# Designing a minibinder for glycine cleavage system protein H

The target is glycine cleavage system protein H from Chloroflexota: MSNIQEFKIGADYYTIPADRFYGREDHMWALYDHATGNVTIGMDALGLAALGDLAYVSLQPVGTTVSRGETLGTLEAAKMTGDLTSPISGEIVERNDLTIRNPALVNEETYTNGWLVIIKPSDWESESKQLVSTDELPVWVESELTRYRQQGWID

The starting design is a 68-residue minibinder: MIPAFEEMIRFQLAKIPDGDPYKEVFREIADEYFEAKAAVDSEEAQSEIRQLFRRKFREAERKYGKGR

Backbone model:
């Protein structure tokens, strides 16, 4: 049974699974696969709550190399447009065409079928230390909820 | 990356068609927001204003925006 951090925005409940790493400010999750050494990337529930429903997602093509902090693609949501920021450096080896064809899948199933890309990381050991780890999750989630409310991004 | 509250206001206003009565309601709330923000200096006060106006924008959207 996986640990899940739960939190509430208004009357709605949200989760942050404890089985992956999280970008501290970009709210992109990174799930490392020990069998392949590759990392699956998606958006966490807090980031999505602030954005609202996604209308459009564009992703960089397979074979693209990105540095941490560079764009994986772009999105348009109900309240804004923006960049999908990579939490790690590496090569995009797979992208989820289902999320491109149906951006609502990201909102509906962000931790499962709504993933965005798979990256072959260039330096996972070093870069993962800059991500939010499982031990940090409860404190980080509370801090981010506070920050998001202060910025006017969520209720 | 999440844009600043002010950028979200500008983006949303630009998307409302010019002939839609909701656009004028939205613009009036936005004007009130920028005036209130300009009248305070502390981050705590600005945060309280953002949270207040988030509720005002949500209420206006419920009343005028969806299903129009």
């Amino acid at each position: 049974m996986s640990n899940i951090q739960e939190f509430k925005i208004g009357a709605d409940y949200y989760t942050i699974p404890a089985d992956r790493f999280y970008g501290r400010e970009d709210h992109m999750w990174a799930l490392y696969d020990h069998a392949t050494g590759n990392v699956t990337i998606g958006m966490d529930a807090l980031g999505l709550a602030a954005l609202g429903d996604l209308a459009y997602v564009s992703l960089q093509p397979v074979g693209t190399t990105v540095s941490r902090g560079e764009t994986l693609g772009t999105l348009e949501a109900a309240k804004m447009t923006g960049d999908l920021t990579s939490p790690i450096s590496g090569e995009i080896v797979e992208r989820n065409d289902l999320t491109i064809r149906n951006p609502a899948l990201v909102n509906e199933e962000t931790y499962t079928n709504g993933w965005l890309v798979i990256i072959k990381p260039s330096d996972w050991e070093s870069e993962s230390k800059q991500l939010v780890s499982t031990d940090e999750l409860p404190v980080w989630v509370e801090s981010e909820l506070t920050r998001y409310r202060q910025q006017g991004w969520i209720d | 990356m999440i844009p600043a509250f002010e950028e979200m206001i500008r983006f949303q206003l630009a998307k409302i068609p010019d002939g839609d009565p909701y656009k004028e309601v939205f613009r009036e709330i936005a004007d009130e927001y920028f005036e209130a923000k300009a009248a305070v200096d502390s981050e705590e006060a600005q945060s309280e204003i953002r949270q207040l106006f988030r509720r005002k924008f949500r209420e206006a959207e419920r009343k005028y925006g969806k299903g129009r």

All the structures and binding outcomes here are computer predictions, and none has been measured.

1. The first design mutates F to D at position 11, where the binder's first helix rests a phenyl ring against the target's K79, M80 and T81. Under this mutation, predicted affinity for the target goes down sharply. No reliable bound arrangement emerges, probably because a short, charged side chain cannot replace the ring's nonpolar packing. The starting design stays.

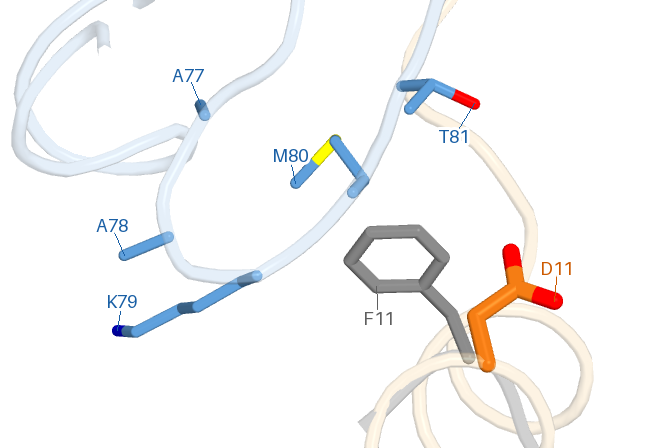
F to D at position 11, laid onto the earlier pose near target A77 to T81, with the old side chain gray, the new one orange and target residues blue. Here and below, any dashes link polar atoms that lie close in one sampled model; the text follows the consensus of the predictions, so the two can differ.

2. Next, the same ring on target K79, M80 and T81 is swapped by mutating F to A at position 11. This appears to impair modelled binding severely, and the complex is again uncertain. Alanine brings no charge, so losing the ring's bulk seems damaging enough by itself. F11 is kept.

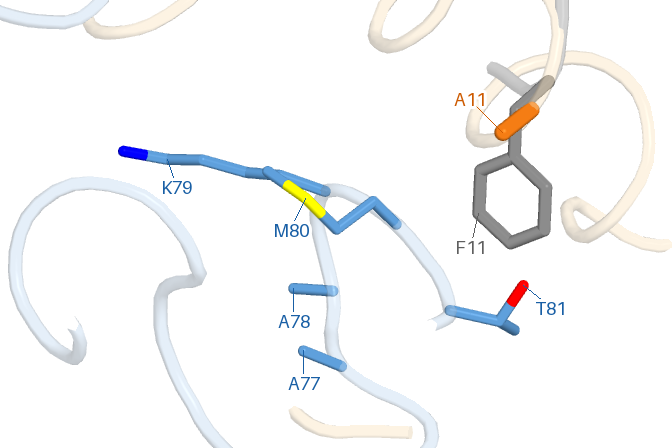
F to A at position 11, with target residues A77 to T81.

3. This design mutates P to W at position 3, in the binder's opening loop. The proline touches target M80 and makes a backbone hydrogen bond to target W153. Basically, the mutation pushes predicted binding far downward. The binder has no dependable placement, perhaps because tryptophan is too large or the loop needs proline's rigidity. P3 stays.

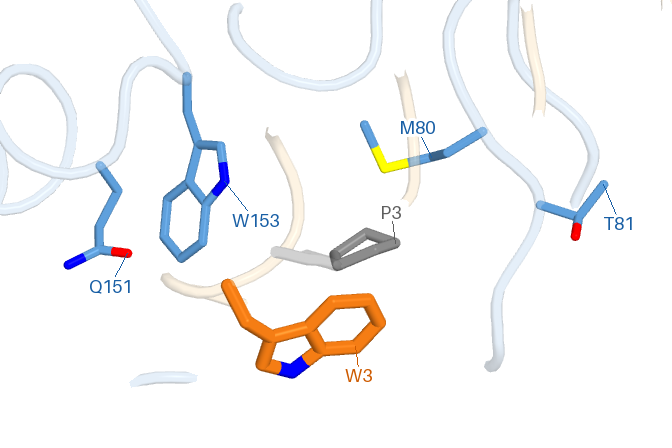
P to W at position 3, laid onto the earlier pose beside target M80, T81, Q151 and W153.

4. Three mutations come together: I to M at position 2, F to Y at position 11 and A to Q at position 39. I2 nestles against target L51, M80, Y148 and W153, F11 covers target K79 to T81, and A39 has no regular contact. Under this combination, computed affinity falls steeply. There is no trustworthy complex to inspect and no way to blame one mutation, so the starting design remains the best so far.

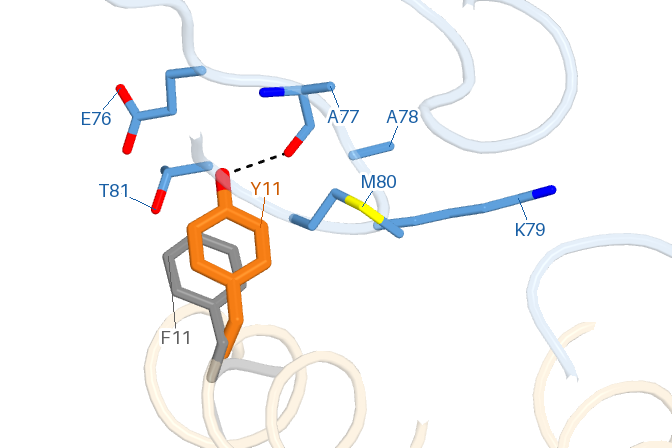
F to Y at position 11, with target residues E76 to T81.

5. Here the mutations are Q to W at position 12, S to Y at position 47 and R to K at position 54. Q12 touches target K79, and S47 hydrogen-bonds to the backbone of target Q150. R54 hydrogen-bonds to the target backbone from G152 to I154 and forms a salt bridge with D155. The set appears to impair predicted binding, and it is dropped. The binder docks differently: W12 meets target M1, S2, I4 and D19, Y47 meets target E6 and Y13, and K54 pairs with target E6. These new contacts apparently do not make up for the original site.

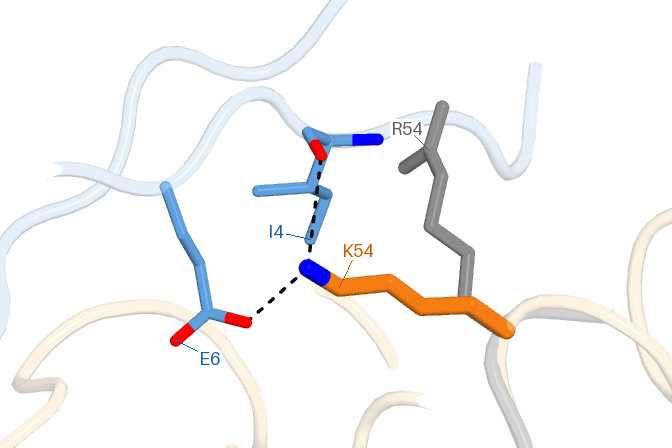
R to K at position 54, with the old binder laid onto the new pose near target I4 and E6.

6. This design mutates only I to M at position 2, the residue lying against target L51, M80, Y148 and W153. Basically, the mutation pushes predicted binding upward, giving a new best design so far. M2 keeps L51, Y148 and W153 and trades M80 for A50, while the binder's R54 loses some contact with target G152 to I154. A flexible, unbranched side chain may fit this hydrophobic patch more comfortably.

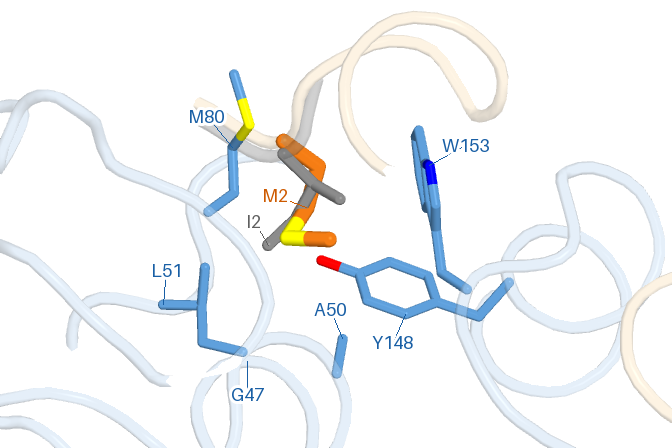
I to M at position 2, among target G47, A50, L51, M80, Y148 and W153.

7. With M2 in place, the next design mutates F to Y at position 11, E to D at position 24 and S to A at position 47. F11 lies on target K79 to T81, E24 makes no lasting contact, and S47 bonds to the backbone of target Q150. Under these mutations, expected affinity goes down a long way, and they are set aside. The docking is too uncertain to show why.

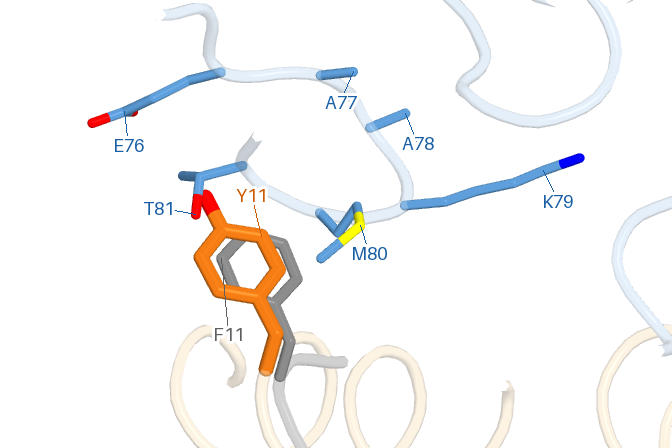
F to Y at position 11, beside target residues E76 to T81.

8. This design mutates M to H at position 1, P to S at position 3 and K to H at position 15. M1 only grazes target D26, M43, D83 and T85, K15 brushes target E76, and P3 contacts target M80 and W153. The trio appears to impair modelled binding badly and is not kept. No convincing complex forms. Losing proline is a plausible cause, given design 3, but it is not isolated here.

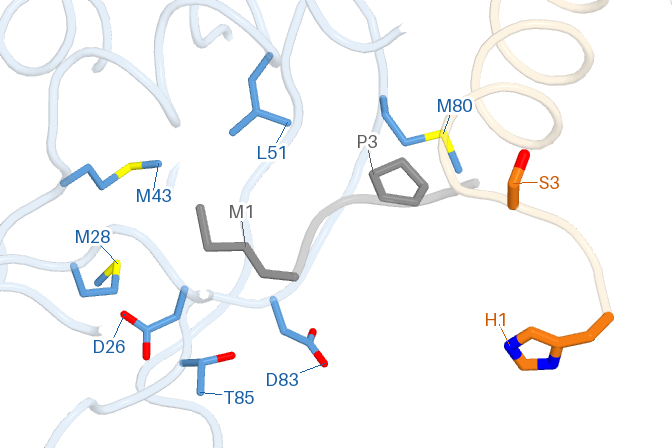
M to H at position 1 and P to S at position 3, laid onto the earlier pose near target residues including D26, M43, M80 and D83.

9. Now the mutations are A to S at position 4, F to Y at position 11 and S to A at position 47. A4 skims target W153, F11 sits on target K79 to T81, and S47 bonds to target Q150. Basically, the combination pushes computed binding upward, and all three join the best design so far. Y11 preserves the ring's packing and adds a hydrogen bond to the backbone of target A77. A47 gives up its hydrogen bond but still touches Q150, and S4 remains peripheral. Elsewhere, binder M8 gains target W153 and binder R50 gains contacts with target Q151 and G152, while binder Q51 and R58 lose some packing. The tyrosine's bond may help, but design 7 also had Y11 and A47, and the contacts do not explain the difference.

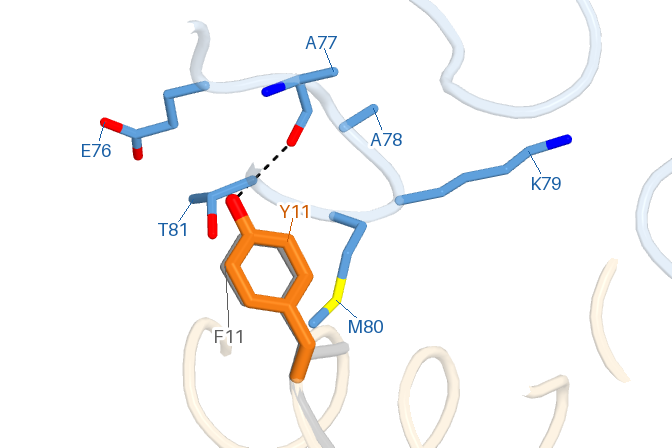
F to Y at position 11, shown against target residues E76 to T81.

10. This design mutates A to S at position 14, D to E at position 18 and Q to K at position 46, none of which consistently touches the target. Under these mutations, predicted affinity holds about steady. The replacements also stay clear of the interface, which probably explains the result. They are not carried forward.

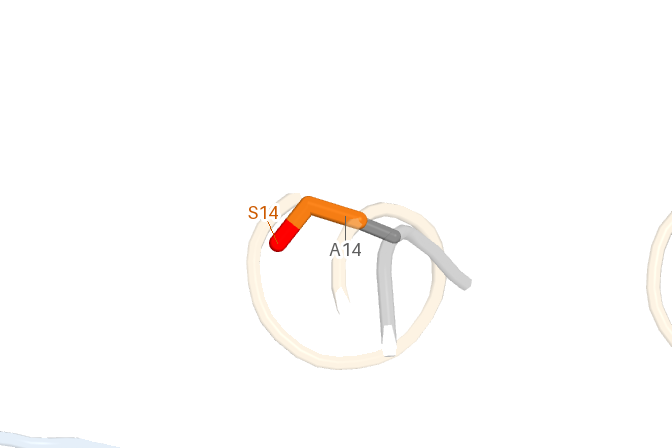
A to S at position 14, with no target residue close enough to draw.

11. Next comes D to E at position 18 alone, in a binder loop with no regular target contact. It appears to have essentially no effect on modelled binding. Glutamate keeps the charge and makes no steady contact either, so little change is unsurprising. The best design so far keeps D18.

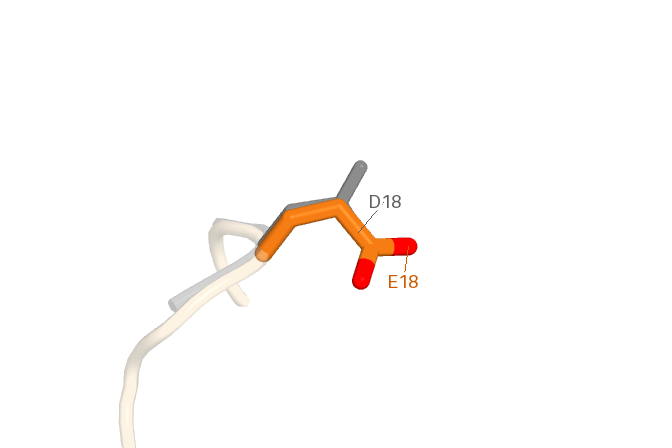
D to E at position 18, with no target residue near enough to show.

12. This design mutates M to F at position 2, M to Y at position 8 and R to E at position 54. M2 touches target A50, L51, Y148 and W153, M8 touches target M80 and W153, and R54 grips the target's tail from G152 to D155. Basically, the set pushes predicted binding steeply downward and is discarded. The binder finds no reliable position. Glutamate could repel D155, and the two new rings could crowd the interface, but these effects cannot be separated.

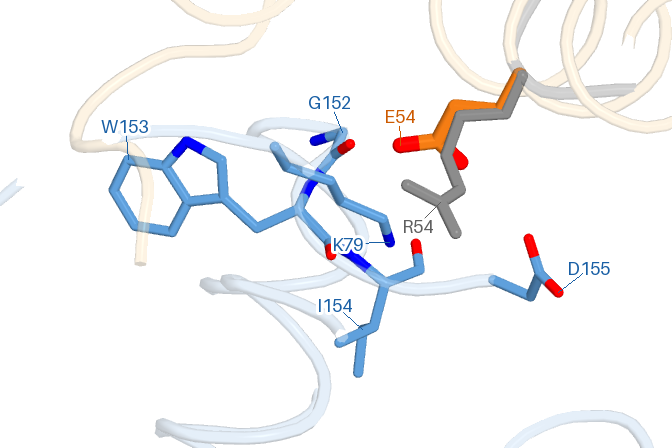
R to E at position 54, laid onto the earlier pose near target K79 and G152 to D155.

13. The mutations here are F to Y at position 5, E to D at position 24 and K to M at position 37. F5 rests on target G152, while the other two, in the second helix, have no steady contact. Under this combination, computed affinity goes up, making it the best design so far. Y5 still rests on G152, D24 and M37 stay off the interface, and binder R50 loses its hydrogen bond to target Q151. The contacts do not account for the gain.

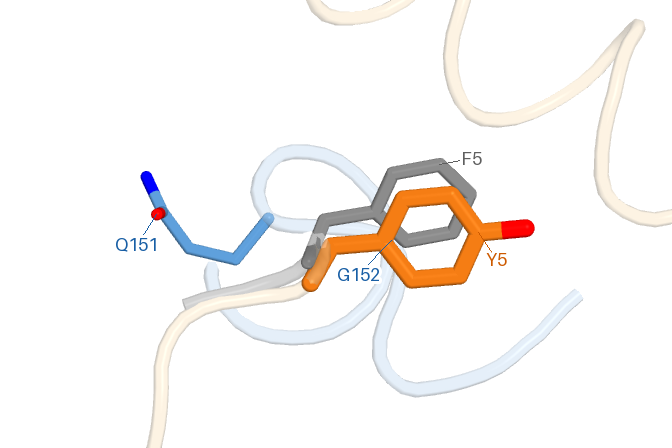
F to Y at position 5, beside target Q151 and G152.

14. This design mutates P to N at position 3, R to S at position 50 and R to D at position 54. P3 contacts target M80 and W153, R50 bonds to the backbone of target Q150, and R54 bonds to target G152 and pairs with D155. The changes appear to impair predicted binding heavily and are left behind. No credible complex remains, plausibly because the loop and the third helix lose their holds together.

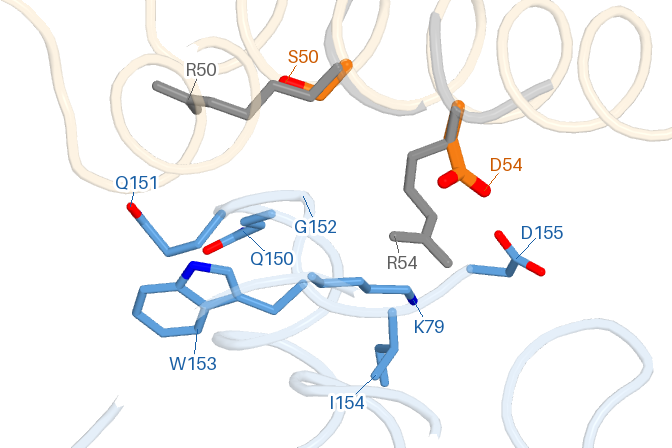
R to D at position 54 and R to S at position 50, laid onto the earlier pose near target K79 and Q150 to D155.

15. Next is R to M at position 54 alone. The arginine sits near the like charge of target K79, but bonds to the backbone of G152 and forms the salt bridge with D155. Basically, the mutation pushes expected binding far downward, so R54 stays. Methionine still lies against target G152, I154 and D155, but both polar interactions vanish, and binder M2 loses target A50. Arginine's charged tip therefore seems to supply something that packing alone cannot.

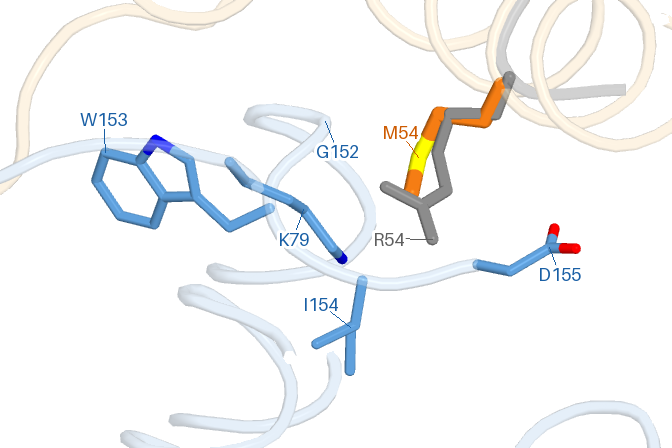
R to M at position 54, with target K79 and G152 to D155.

16. This design mutates P to K at position 3, Y to F at position 11 and Q to Y at position 51. P3 meets target M80 and W153, Y11 bonds to target A77, and Q51 bonds to the backbone of target R149 and I154. Under these mutations, predicted affinity drops sharply, and none is kept. The placement is uncertain. Phenylalanine was tolerated earlier, so the changes at positions 3 and 51 are likelier suspects.

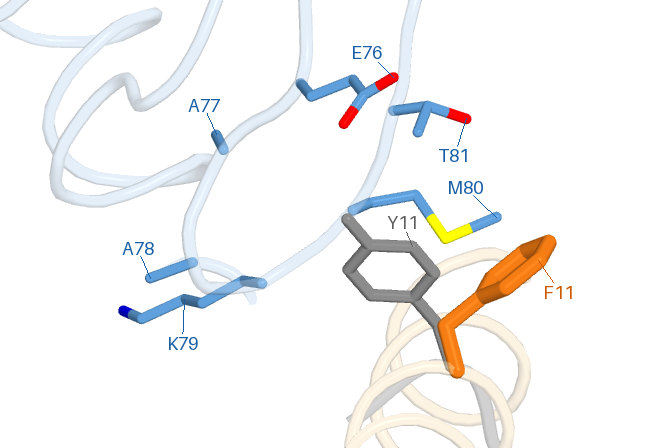
Y to F at position 11, laid onto the earlier pose near target E76 to T81.

17. This design mutates P to F at position 3, replacing the proline against target M80 and W153. It appears to impair modelled binding greatly, leaving no dependable complex, and P3 is retained. Every replacement tried here, large or small, belongs to a design that fares much worse, which suggests that proline's compact ring and backbone constraint matter.

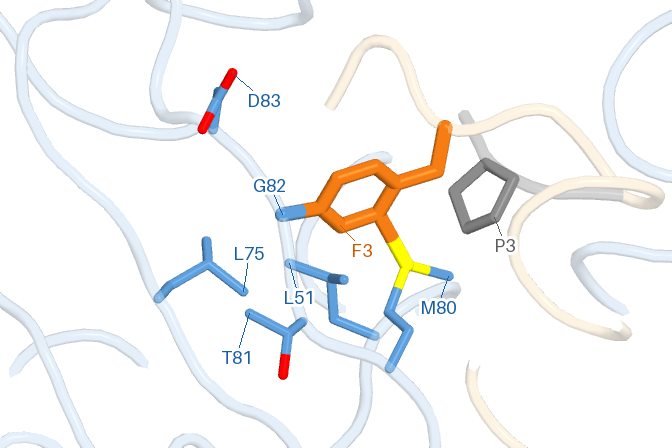
P to F at position 3, near target L51, L75 and M80 to D83.

The best design overall is design 13, with M2, S4, Y5, Y11, D24, M37 and A47. It is predicted to bind far better than the start, with a confidently modelled interface.

Its sequence is: MMPSYEEMIRYQLAKIPDGDPYKDVFREIADEYFEAMAAVDSEEAQAEIRQLFRRKFREAERKYGKGR

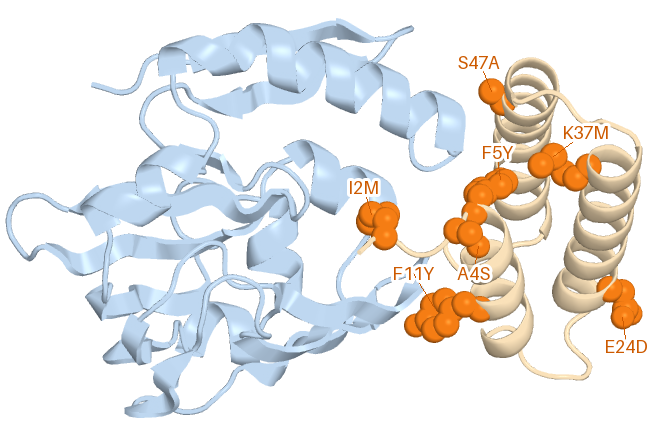
The final complex, with the target pale blue, the binder pale orange and side chains that differ from the start as orange spheres.

So what does this target want? The predictions favor a binder that covers the hydrophobic surface around target M80 and W153, with flexible methionine at position 2, proline at position 3 and, judging by its contacts, methionine at position 8. They favor an aromatic ring at position 11 over target K79 to T81, where tyrosine can also reach the backbone of A77. Along the target's tail, they favor arginine at position 54 to pair with D155 and bond to the backbone. Binder R50, Q51 and R58 add polar contacts there, though none is tested alone.

The predictions argue against replacing P3, putting a small or acidic residue at position 11, or removing the positive charge at position 54. The mild changes tried at positions 14, 18 and 46, away from the interface, are expected to matter little.